Binder edits against a prolyl-tRNA synthetase associated domain, round by round

The target is the prolyl-tRNA synthetase associated domain-containing protein from Burkholderiales.

Target sequence: MPSTDNPLLQWSRPTLLEYLRDQDIAFEEAIHPAVFTMAESAALDIDLAGQRCKNLLVRNKKGKQDFLVVTGPDAGIDLAALAQALGTGRLSLCPPARMQALLGVAPGALSPLALVADTAPQPVRLLMDESLRANPRFLFHPLVNTSTICLNGESLHKFLESTGHCAEYLSIPTTR

Starting binder, 64 residues: SDYLYGLTEEERKELIRLWKLYMKIYKKDEEEENEEEDEEEDKLYYSLYSRALEIADDPNYPPE

Co-folded model of the target and the binder:
């Protein structure tokens, strides 16, 4: 079993799901064809109900911190306004190579569950839109875009704590 | 690439063009230790991001 302390081991869907079970974190799963856009995700005919999320990995120039930004599916995230709200300097999208190196996932499979792989001395900061704070059920990809799991907010926060992360909630600025 | 699925050929070409510009700025950032702000470069970056967001719902970089 991979662990958060062994960077030579990579997490996969099966090992993540086993980790969730070992931590007594409840979830449900649906297997489906690969999806690459929020429109494709919305069109899936899967038997899971929950909040779909947009996930964006960004990095600031100043301080070289990484942020995982999570919003509802229809948001156009305003990076300039977000950078100003955080006081962190210019934010830029992380390229796929950094996302793979840091979290072991491709952009289409990015979700807070990928934080299981984040063992960096300066952990990725998880920023979640305030509207998601009381959300009862989330839909996230478990490291692959051919599966979706559903878990509630308590389970999400238990998972995050187990990996040394926490959700920072704020009103994520949007352009639309 | 898989990120570009469902776009017109013109949209796909524009996103690839934007990606090349992002990569140039990213590489510069990673090479620099200084924390000096560059307002003109920041405005350029955000304009590229905004353009990508008009084209794609989730303007992540294409695969390398």
């Amino acid at each position: 079993m991979p662990s958060t302390d062994n960077p030579l081991l990579q997490w996969s869907r099966p090992t993540l799901l086993e980790y969730l079970r070992d931590q007594d974190i409840a979830f449900e799963e649906a297997i489906h064809p690969a999806v690459f856009t929020m429109a494709e995700s919305a069109a899936l005919d899967i038997d899971l109900a929950g909040q779909r999320c947009k996930n964006l990995l960004v990095r600031n120039k100043k301080g070289k911190q990484d942020f995982l930004v999570v919003t509802g599916p229809d948001a156009g995230i305003d990076l300039a306004a977000l950078a100003q709200a955080l006081g962190t300097g210019r934010l830029s999208l992380c390229p796929p190579a950094r996302m793979q190196a840091l979290l072991g996932v491709a952009p289409g499979a990015l979700s807070p569950l990928a934080l299981v792989a984040d063992t960096a001395p300066q952990p990725v900061r998880l920023l979640m839109d305030e509207s998601l704070r009381a959300n009862p059920r989330f839909l996230f990809h478990p490291l692959v875009n051919t599966s979706t799991i559903c878990l509630n907010g308590e389970s999400l926060h238990k998972f995050l704590e187990s990996t040394g992360h926490c959700a920072e909630y704020l009103s994520i600025p949007t352009t639309r | 690439s898989d990120y570009l699925y469902g776009l017109t050929e013109e949209e796909r070409k524009e996103l690839i063009r934007l990606w090349k510009l992002y990569m140039k700025i990213y590489k510069k950032d990673e090479e620099e230790e200084n924390e000096e702000e560059d307002e003109e470069e920041d405005k350029l970056y955000y304009s590229l991001y905004s353009r990508a967001l008009e084209i794609a719902d989730d303007p992540n970089y294409p695969p390398e």

Every structure and every outcome below is a computer prediction; nothing here has been measured in an assay.

1. Round 1 tries R51->Q/D57->E on the starting design, which is the first baseline. The pair is computed to be strongly unfavorable, so the baseline stays. R51, on the binder's second helix, has no steady contact with the target. D57, in the loop after that helix, forms a salt bridge with target R176, and its backbone hydrogen-bonds to target K54. The edited binder is not placed with confidence, so there are no new contacts to read. Glutamate keeps the charge and is only slightly longer, so the contacts don't explain so large a drop.

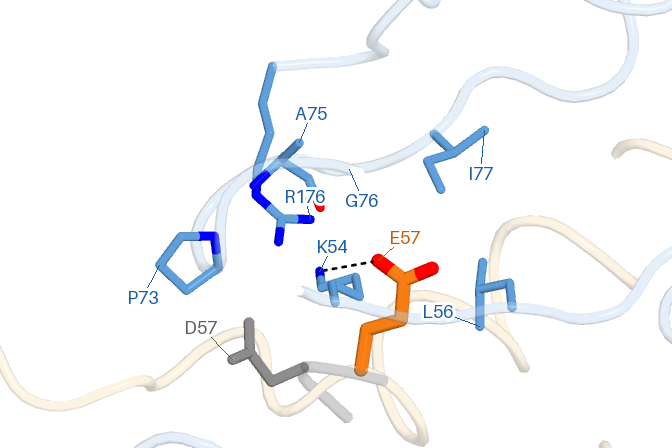
Close-up of D57->E, with the old side chain gray, the new one orange and the target's K54, L56, P73, A75, G76, I77 and R176 blue. In every panel, a dashed line is a polar contact in that particular model; the text goes by what most predictions agree on, which may be fewer bonds.

2. Round 2 tries E32->D/D38->Q on the same baseline. Computed binding goes down by a wide margin, and the edits are dropped. Both residues sit in the loop between the binder's helices. E32's backbone hydrogen-bonds to target K64, and D32 has no steady contact. D38 only grazes target K61, and Q38 only grazes K62 and R90. Nearby, D29 loses its salt bridge with R90 and its contacts with K61 and K64. Fewer acid-to-base contacts probably contribute, though the pair can't be separated.

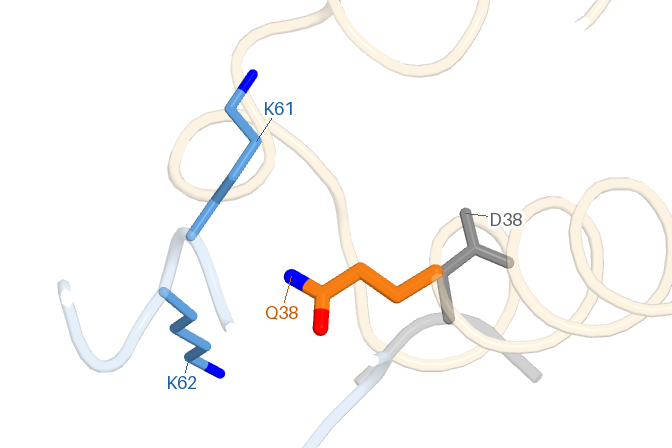
Close-up of D38->Q beside the target's K61 and K62.

3. Round 3 tries Y46->F/Y61->V, again on the starting design. The pair is predicted to weaken binding greatly, and the baseline holds. Y46, on helix 2, lies against target L79, A80 and R90 and hydrogen-bonds to the backbone of L91. Y61, near the binder's C-terminus, covers target L93, C94, P95 and P96 and hydrogen-bonds to the backbone of L93. No reliable placement comes back for the variant. Phenylalanine and valine both lack the tyrosine hydroxyl, so lost hydrogen bonds are a reasonable suspect at either position.

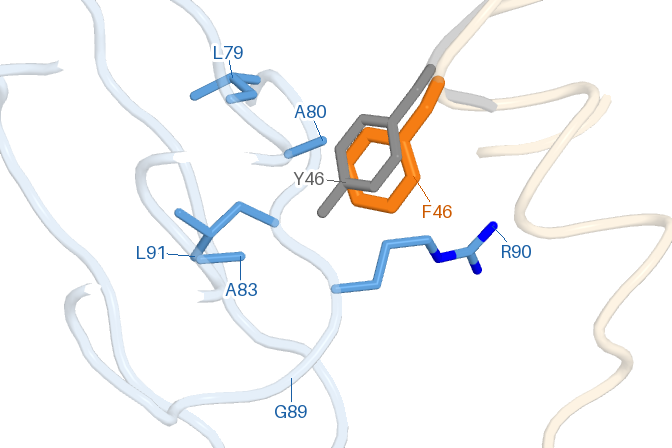
Close-up of Y46->F with the target's L79, A80, A83, G89, R90 and L91.

4. Round 4 tries E32->I/E35->Y/D57->Y/Y61->I on the unchanged baseline. The set is expected to hurt badly, and none of it is kept. In the baseline, E32 and D57 make backbone hydrogen bonds to target K64 and K54, D57 also pairs with R176, E35 rests on K62, and Y61 covers the L93 to P96 stretch. The variant has no trustworthy pose. Two acids facing a basic surface are gone, which may matter, but with four edits at once no single one can be blamed.

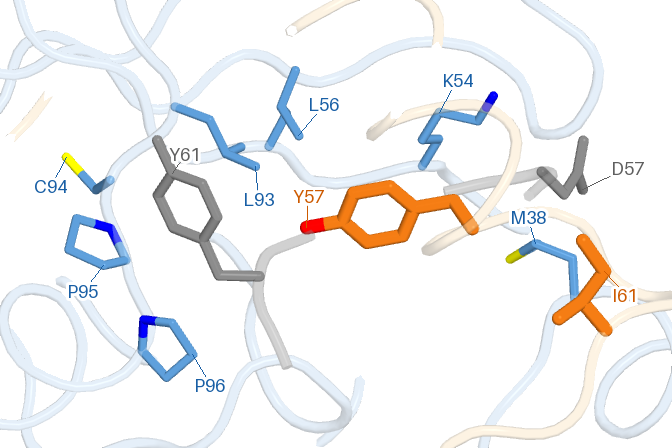
Close-up of D57->Y and Y61->I with the target's M38, K54, L56, L93, C94, P95 and P96.

5. Round 5 tries D29->E/Y45->Q, still on the starting design. A large predicted loss follows, and the baseline is unchanged. D29, late in helix 1, forms a salt bridge with target R90, touches K61 and hydrogen-bonds through its backbone to K64. Y45, on helix 2, lies on R90 and S92 and hydrogen-bonds to the backbone of L93. The edited binder can't be placed confidently. Glutamine is polar but has no aromatic ring to lay on R90, which may be part of the cost; D29->E keeps its charge.

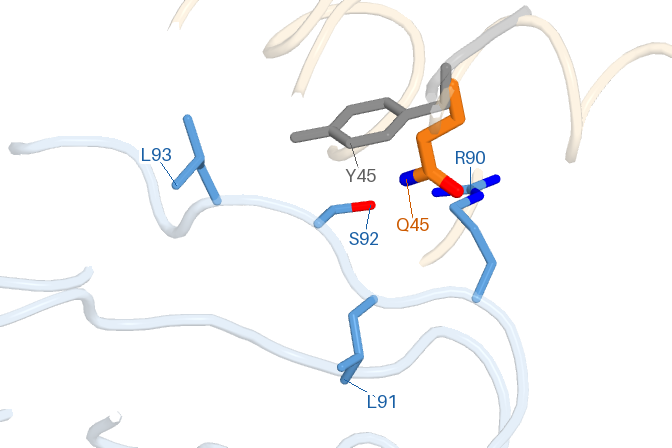
Close-up of Y45->Q, the variant laid onto the earlier design's pose, with the target's R90, L91, S92 and L93.

6. Round 6 tries L53->A/Y61->E on the same baseline. The pair is computed to be unfavorable, plainly though not drastically, and is not carried on. L53, near the end of helix 2, touches target G76, and the smaller A53 has no steady contact. Y61 gives up the L93 to P96 surface, and E61 rests only on P107. Neighboring N60 gains hydrogen bonds to the backbones of L57 and C94, yet this doesn't make up the difference. A charged side chain is likely a poor match for a largely nonpolar patch.

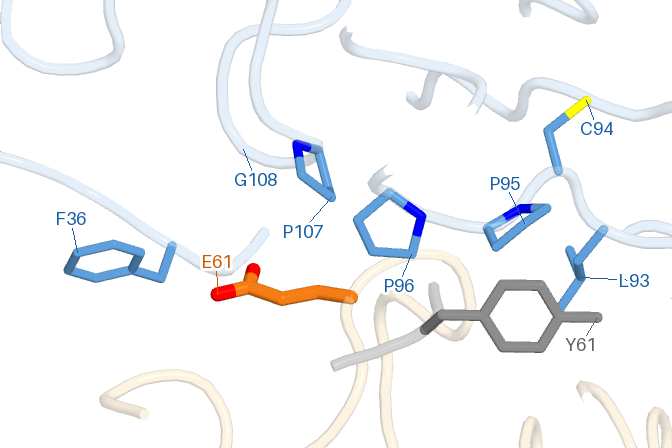
Close-up of Y61->E with the target's F36, L93, C94, P95, P96, P107 and G108.

7. Round 7 tries P59->Y/N60->P on the starting design. Computed binding goes up, and both edits enter the new baseline. These neighbors lie in the C-terminal loop. P59 only grazes target L93, whereas Y59 lies on P107 and G108. N60 touches P107, whereas P60 sits on L56 and L93. Binder Y5 now reaches F36, W19 reaches L93 and D58 reaches T37, while L53 lets go of G76. More nonpolar and aromatic surface against a nonpolar patch is the likely reason, though the two edits aren't tested apart.

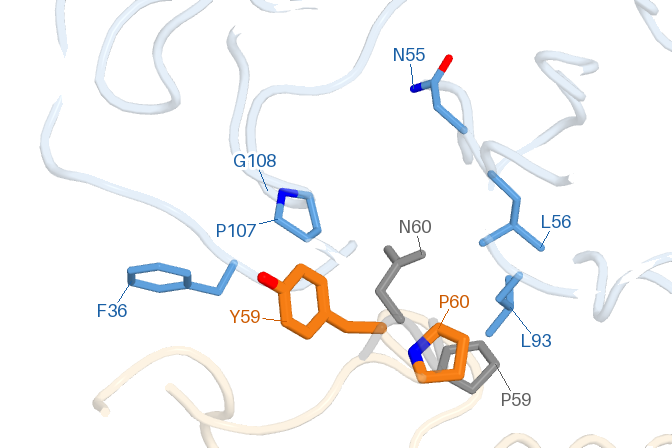
Close-up of P59->Y and N60->P with the target's F36, N55, L56, L93, P107 and G108.

8. Round 8 tries D42->N/Y59->F on the round 7 baseline. The prediction barely moves, and the baseline stays. D42, on helix 2, forms a salt bridge with target R90; N42 still touches R90 and hydrogen-bonds to it. F59 keeps the contacts with P107 and G108 and also lies on F36. The aromatic ring at 59 seems to matter more than its hydroxyl, and a neutral polar group at 42 seems an adequate partner for R90.

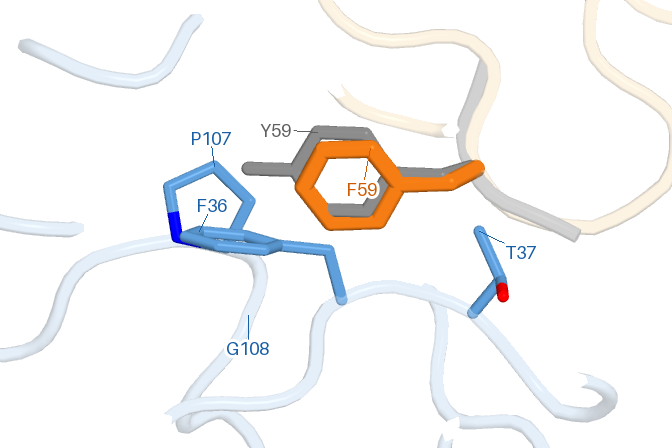
Close-up of Y59->F with the target's F36, T37, P107 and G108.

9. Round 9 tries D57->F/D58->N on that same baseline. It is computed to be neither favorable nor unfavorable, so nothing changes. With the round 7 edits in place, D57 and D58 both form salt bridges with target K54, and D58 also touches T37 and M38 and hydrogen-bonds to the backbone of M38. F57 instead lies on D74, A75 and G76, with its backbone hydrogen-bonded to K54. N58 keeps only M38. New nonpolar contact may offset the lost charge pairs.

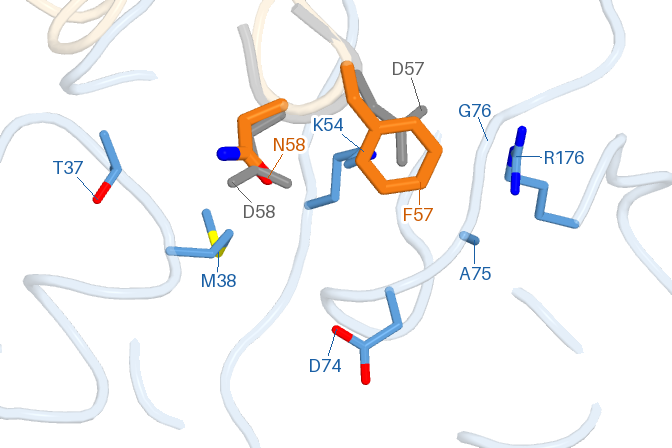
Close-up of D57->F and D58->N with the target's T37, M38, K54, D74, A75, G76 and R176.

10. Round 10 tries D2->L/L15->M/Y22->M/R51->Q on the round 7 baseline. The set is predicted to strengthen binding, and all four edits join the baseline. Positions 2, 15 and 51 have no steady target contact before or after. Y22, on helix 1, touches target S92 and hydrogen-bonds to the backbone of L93, while M22 only grazes L93. Contact is lost, not gained, so the contacts don't explain the improvement, and no one edit can take the credit. R51->Q, part of the round 1 loss, is evidently tolerable in this company.

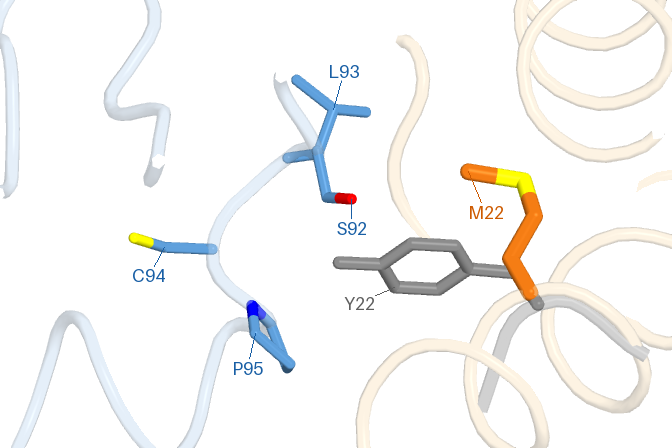
Close-up of Y22->M with the target's S92, L93, C94 and P95.

11. Round 11 tries D29->R/Y49->D on the round 10 baseline. This is expected to hurt severely, and the baseline stands. D29 loses its contacts with target K61, K64 and R90, and R29 has none that hold. On helix 2, Y49 lies on I77, L79 and L93 and hydrogen-bonds to the backbone of I77; D49 keeps only L93. E30, E32 and E41 also lose contacts with the target's basic residues. Arginine at 29 puts positive charge before a positive surface, a likely source of repulsion.

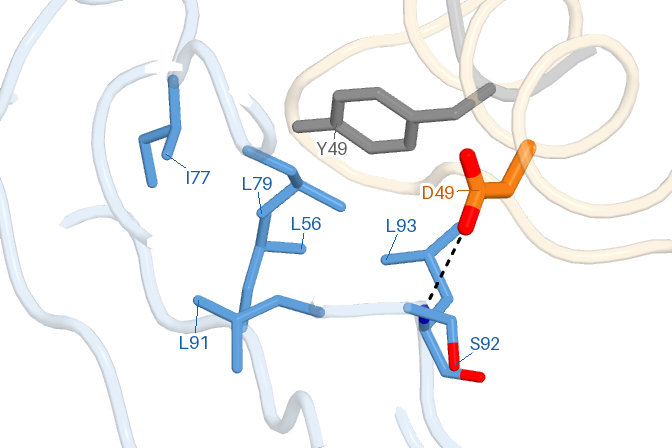
Close-up of Y49->D with the target's L56, I77, L79, L91, S92 and L93.

12. Round 12 tries D57->P/D58->N on the same baseline. Computed binding stays level, and neither edit is adopted. P57 loses the salt bridge with target K54 and only grazes it. N58 touches M38 and K54 and hydrogen-bonds to K54, though it gives up T37 and the backbone of M38. That remaining polar contact with K54 may be why the change costs so little.

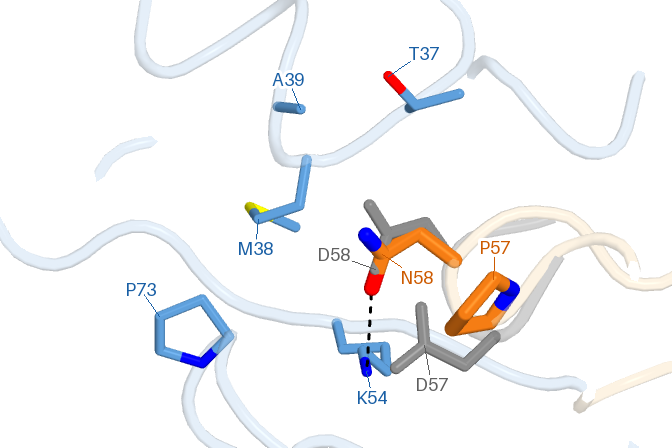
Close-up of D57->P and D58->N with the target's T37, M38, A39, K54 and P73.

13. Round 13 tries L4->S/K20->N/D42->S/D57->F on the same baseline. No real predicted gain or loss appears, and the baseline remains. L4 only grazes target E40 and K20 touches nothing steadily, so little is at stake there. S42 swaps the salt bridge with R90 for a hydrogen bond, and F57 again lies on D74, A75 and G76. Binder D29 and E32 both pick up salt bridges with K61, which may help offset the charge lost at 42 and 57.

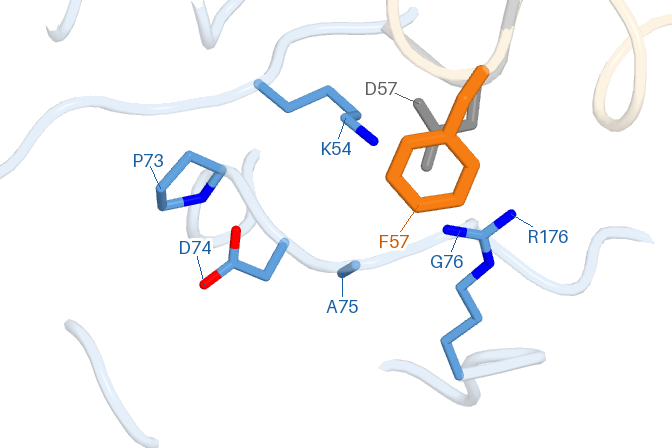
Close-up of D57->F with the target's K54, P73, D74, A75, G76 and R176.

14. Round 14 tries E41->I/Y45->R on the same baseline. The pair is computed to be highly unfavorable and is discarded. E41, on helix 2, loses its salt bridge with target R90, and I41 finds no steady contact. R45 still lies near R90, but like charges now face each other, and the hydrogen bond to the backbone of L93 is gone. The binder shifts on the target, and D29 loses K61 and K64. Repulsion around R90 is the likely reason, with the two edits' shares unknown.

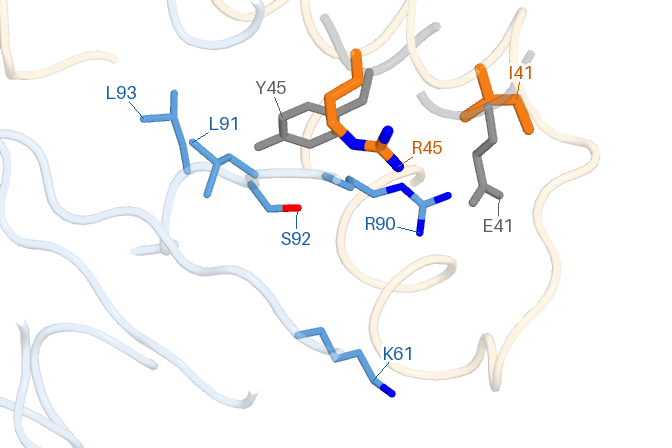
Close-up of E41->I and Y45->R with the target's K61, R90, L91, S92 and L93.

15. Round 15 tries E32->R/E64->R on the same baseline. The result is predicted to be a tie, and the baseline is kept. E64, the last residue, has no steady target contact in either form. R32 loses the backbone hydrogen bond to target K64 and brings like charge close to K61, which would ordinarily look harmful. E35 gains a hydrogen bond to the backbone of G63, which may compensate in part. This loop position seems forgiving here.

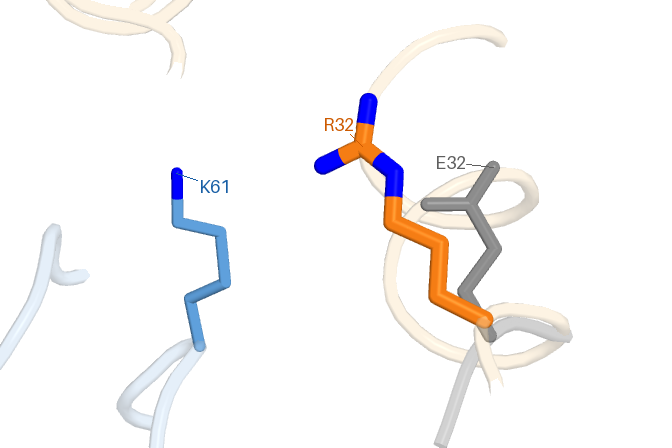
Close-up of E32->R with the target's K61.

16. Round 16 tries D42->Q/Y45->T on the same baseline. Modelled binding holds steady, and the edits are not taken up. Q42 still touches target R90 without the salt bridge. T45 stays on R90 and S92 and hydrogen-bonds to R90, though it loses the backbone of L93. E32 gains a salt bridge with K61, while E30 lets go of R59. A small, uncharged side chain at 45 at least avoids repelling R90, which may be why this passes.

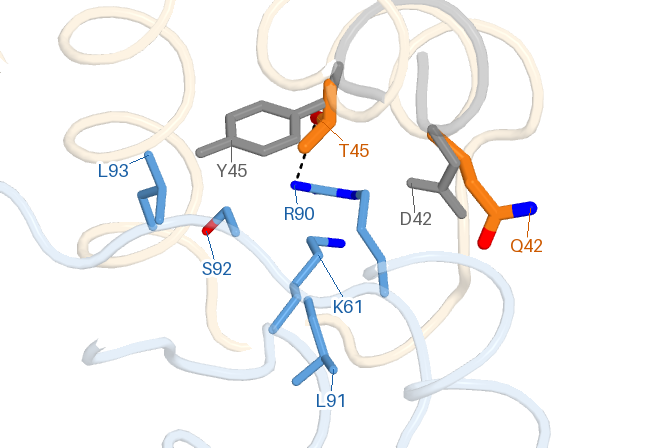
Close-up of D42->Q and Y45->T with the target's K61, R90, L91, S92 and L93.

17. Round 17 tries E30->D/D38->E/Y46->V/D57->Y on the same baseline. A very large predicted loss results, and the baseline stands. D30 loses the salt bridge with target R59, and V46 trades L79, A80, R90 and the backbone of L91 for G76 and I77. E38 gains salt bridges with K61 and R90, and Y57 makes many contacts, including F36, M38, R52 and L139. The binder sits in a different pose, so these contacts belong to another arrangement. Losing Y46's ring and hydroxyl may contribute, but four edits are tangled together.

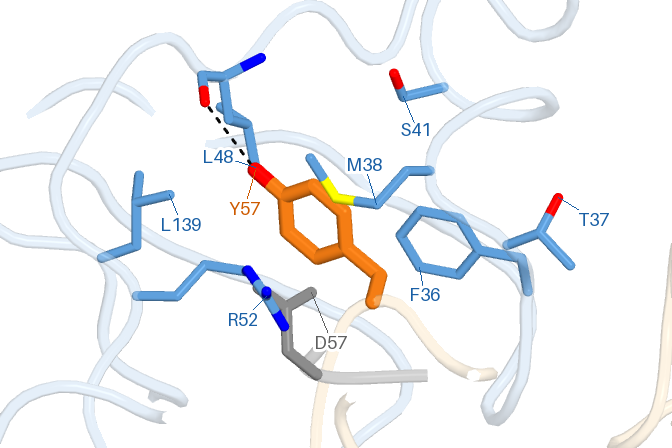
Close-up of D57->Y, the old binder laid onto the new pose, with the target's F36, T37, M38, S41, L48, R52 and L139.

18. Round 18 tries Y5->R/E37->L/D38->E/Y49->R on the same baseline. The set is predicted to weaken binding clearly, and the baseline is untouched. R5, near the N-terminus, stays on target F36 and gains a salt bridge with E40. Positions 37 and 38 do little before or after. R49 keeps the hydrogen bond to the backbone of I77 but, of its nonpolar contacts, only L79. D29, E30 and E32 also lose contacts with K64 and R59. A charged side chain probably suits the nonpolar surface at 49 poorly.

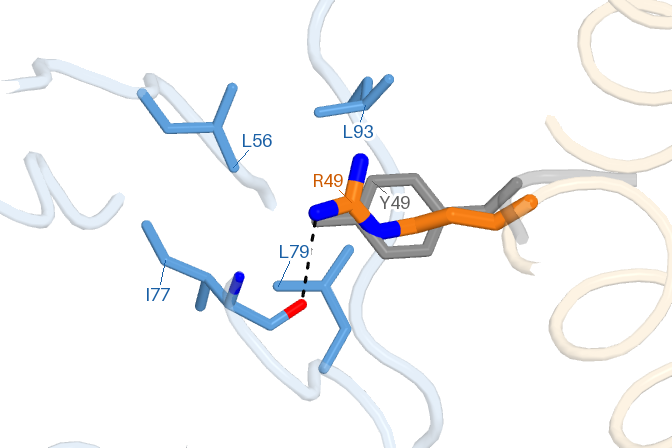
Close-up of Y49->R with the target's L56, I77, L79 and L93.

19. Round 19 tries E33->Y/Y59->H on the same baseline. The computed change is negligible, and the baseline stays as it is. E33, in the loop between the helices, only grazes target K64, and Y33 has no steady contact. H59 keeps P107 but loses F36, which binder L2 now touches instead. Histidine is still an aromatic ring, which may be enough at this position.

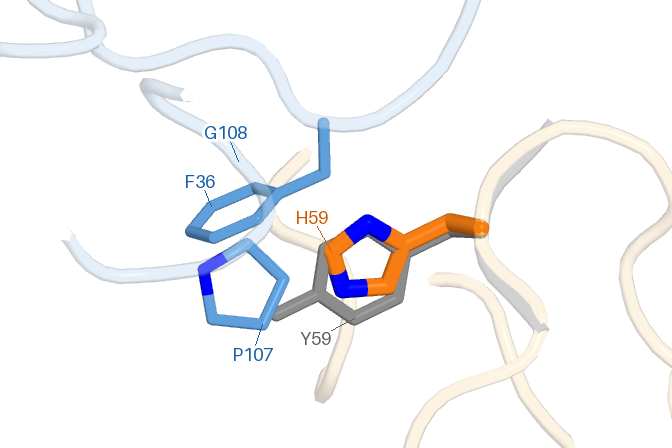
Close-up of Y59->H with the target's F36, P107 and G108.

The best design overall is the round 10 baseline, which carries P59->Y/N60->P and D2->L/L15->M/Y22->M/R51->Q. It is predicted to bind far better than the starting design.

Final binder: SLYLYGLTEEERKEMIRLWKLMMKIYKKDEEEENEEEDEEEDKLYYSLYSQALEIADDYPYPPE

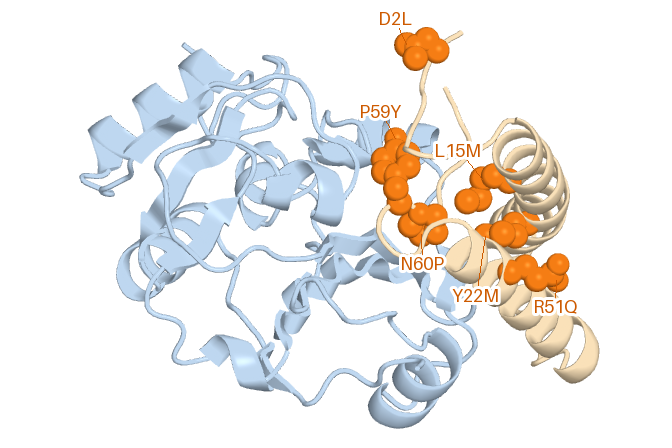
The whole final complex, target pale blue and binder pale orange, with the side chains that differ from the start as orange spheres.

What this target wants from a binder, as far as the predictions go, comes down to three regions. First, they favor tyrosines on helix 2. Y46 and Y49 cover target L79 and its neighbors, and every replacement tried (F or V at 46, D or R at 49) sits in a losing set. Y45 is less strict: T passes, while Q and R appear in large losses.

Second, they favor acids facing the target's basic residues R59, K61, K64 and R90. D29, E30 and E41 fill this role, and changes there occur only in losing sets. D42 is more flexible, since N, S and Q all hold level. Position 32 is ambiguous: R passes, but D and I fall in losing sets.

Third, they favor a nonpolar, partly aromatic C-terminal loop against F36, L56, L93, P96 and P107. An aromatic ring at 59 (Y, F or H) and proline at 60 fit well, and Y61 is best left alone, since V, I and E all come with losses. D57 tolerates F or P in the improved designs, and D58 tolerates N.

The things to avoid are positive charge next to R90, charged side chains at 49, and loss of several acids at once. Almost every edit was tried in company, so these are leanings, not isolated effects, and the gain from round 10 remains unexplained by contacts.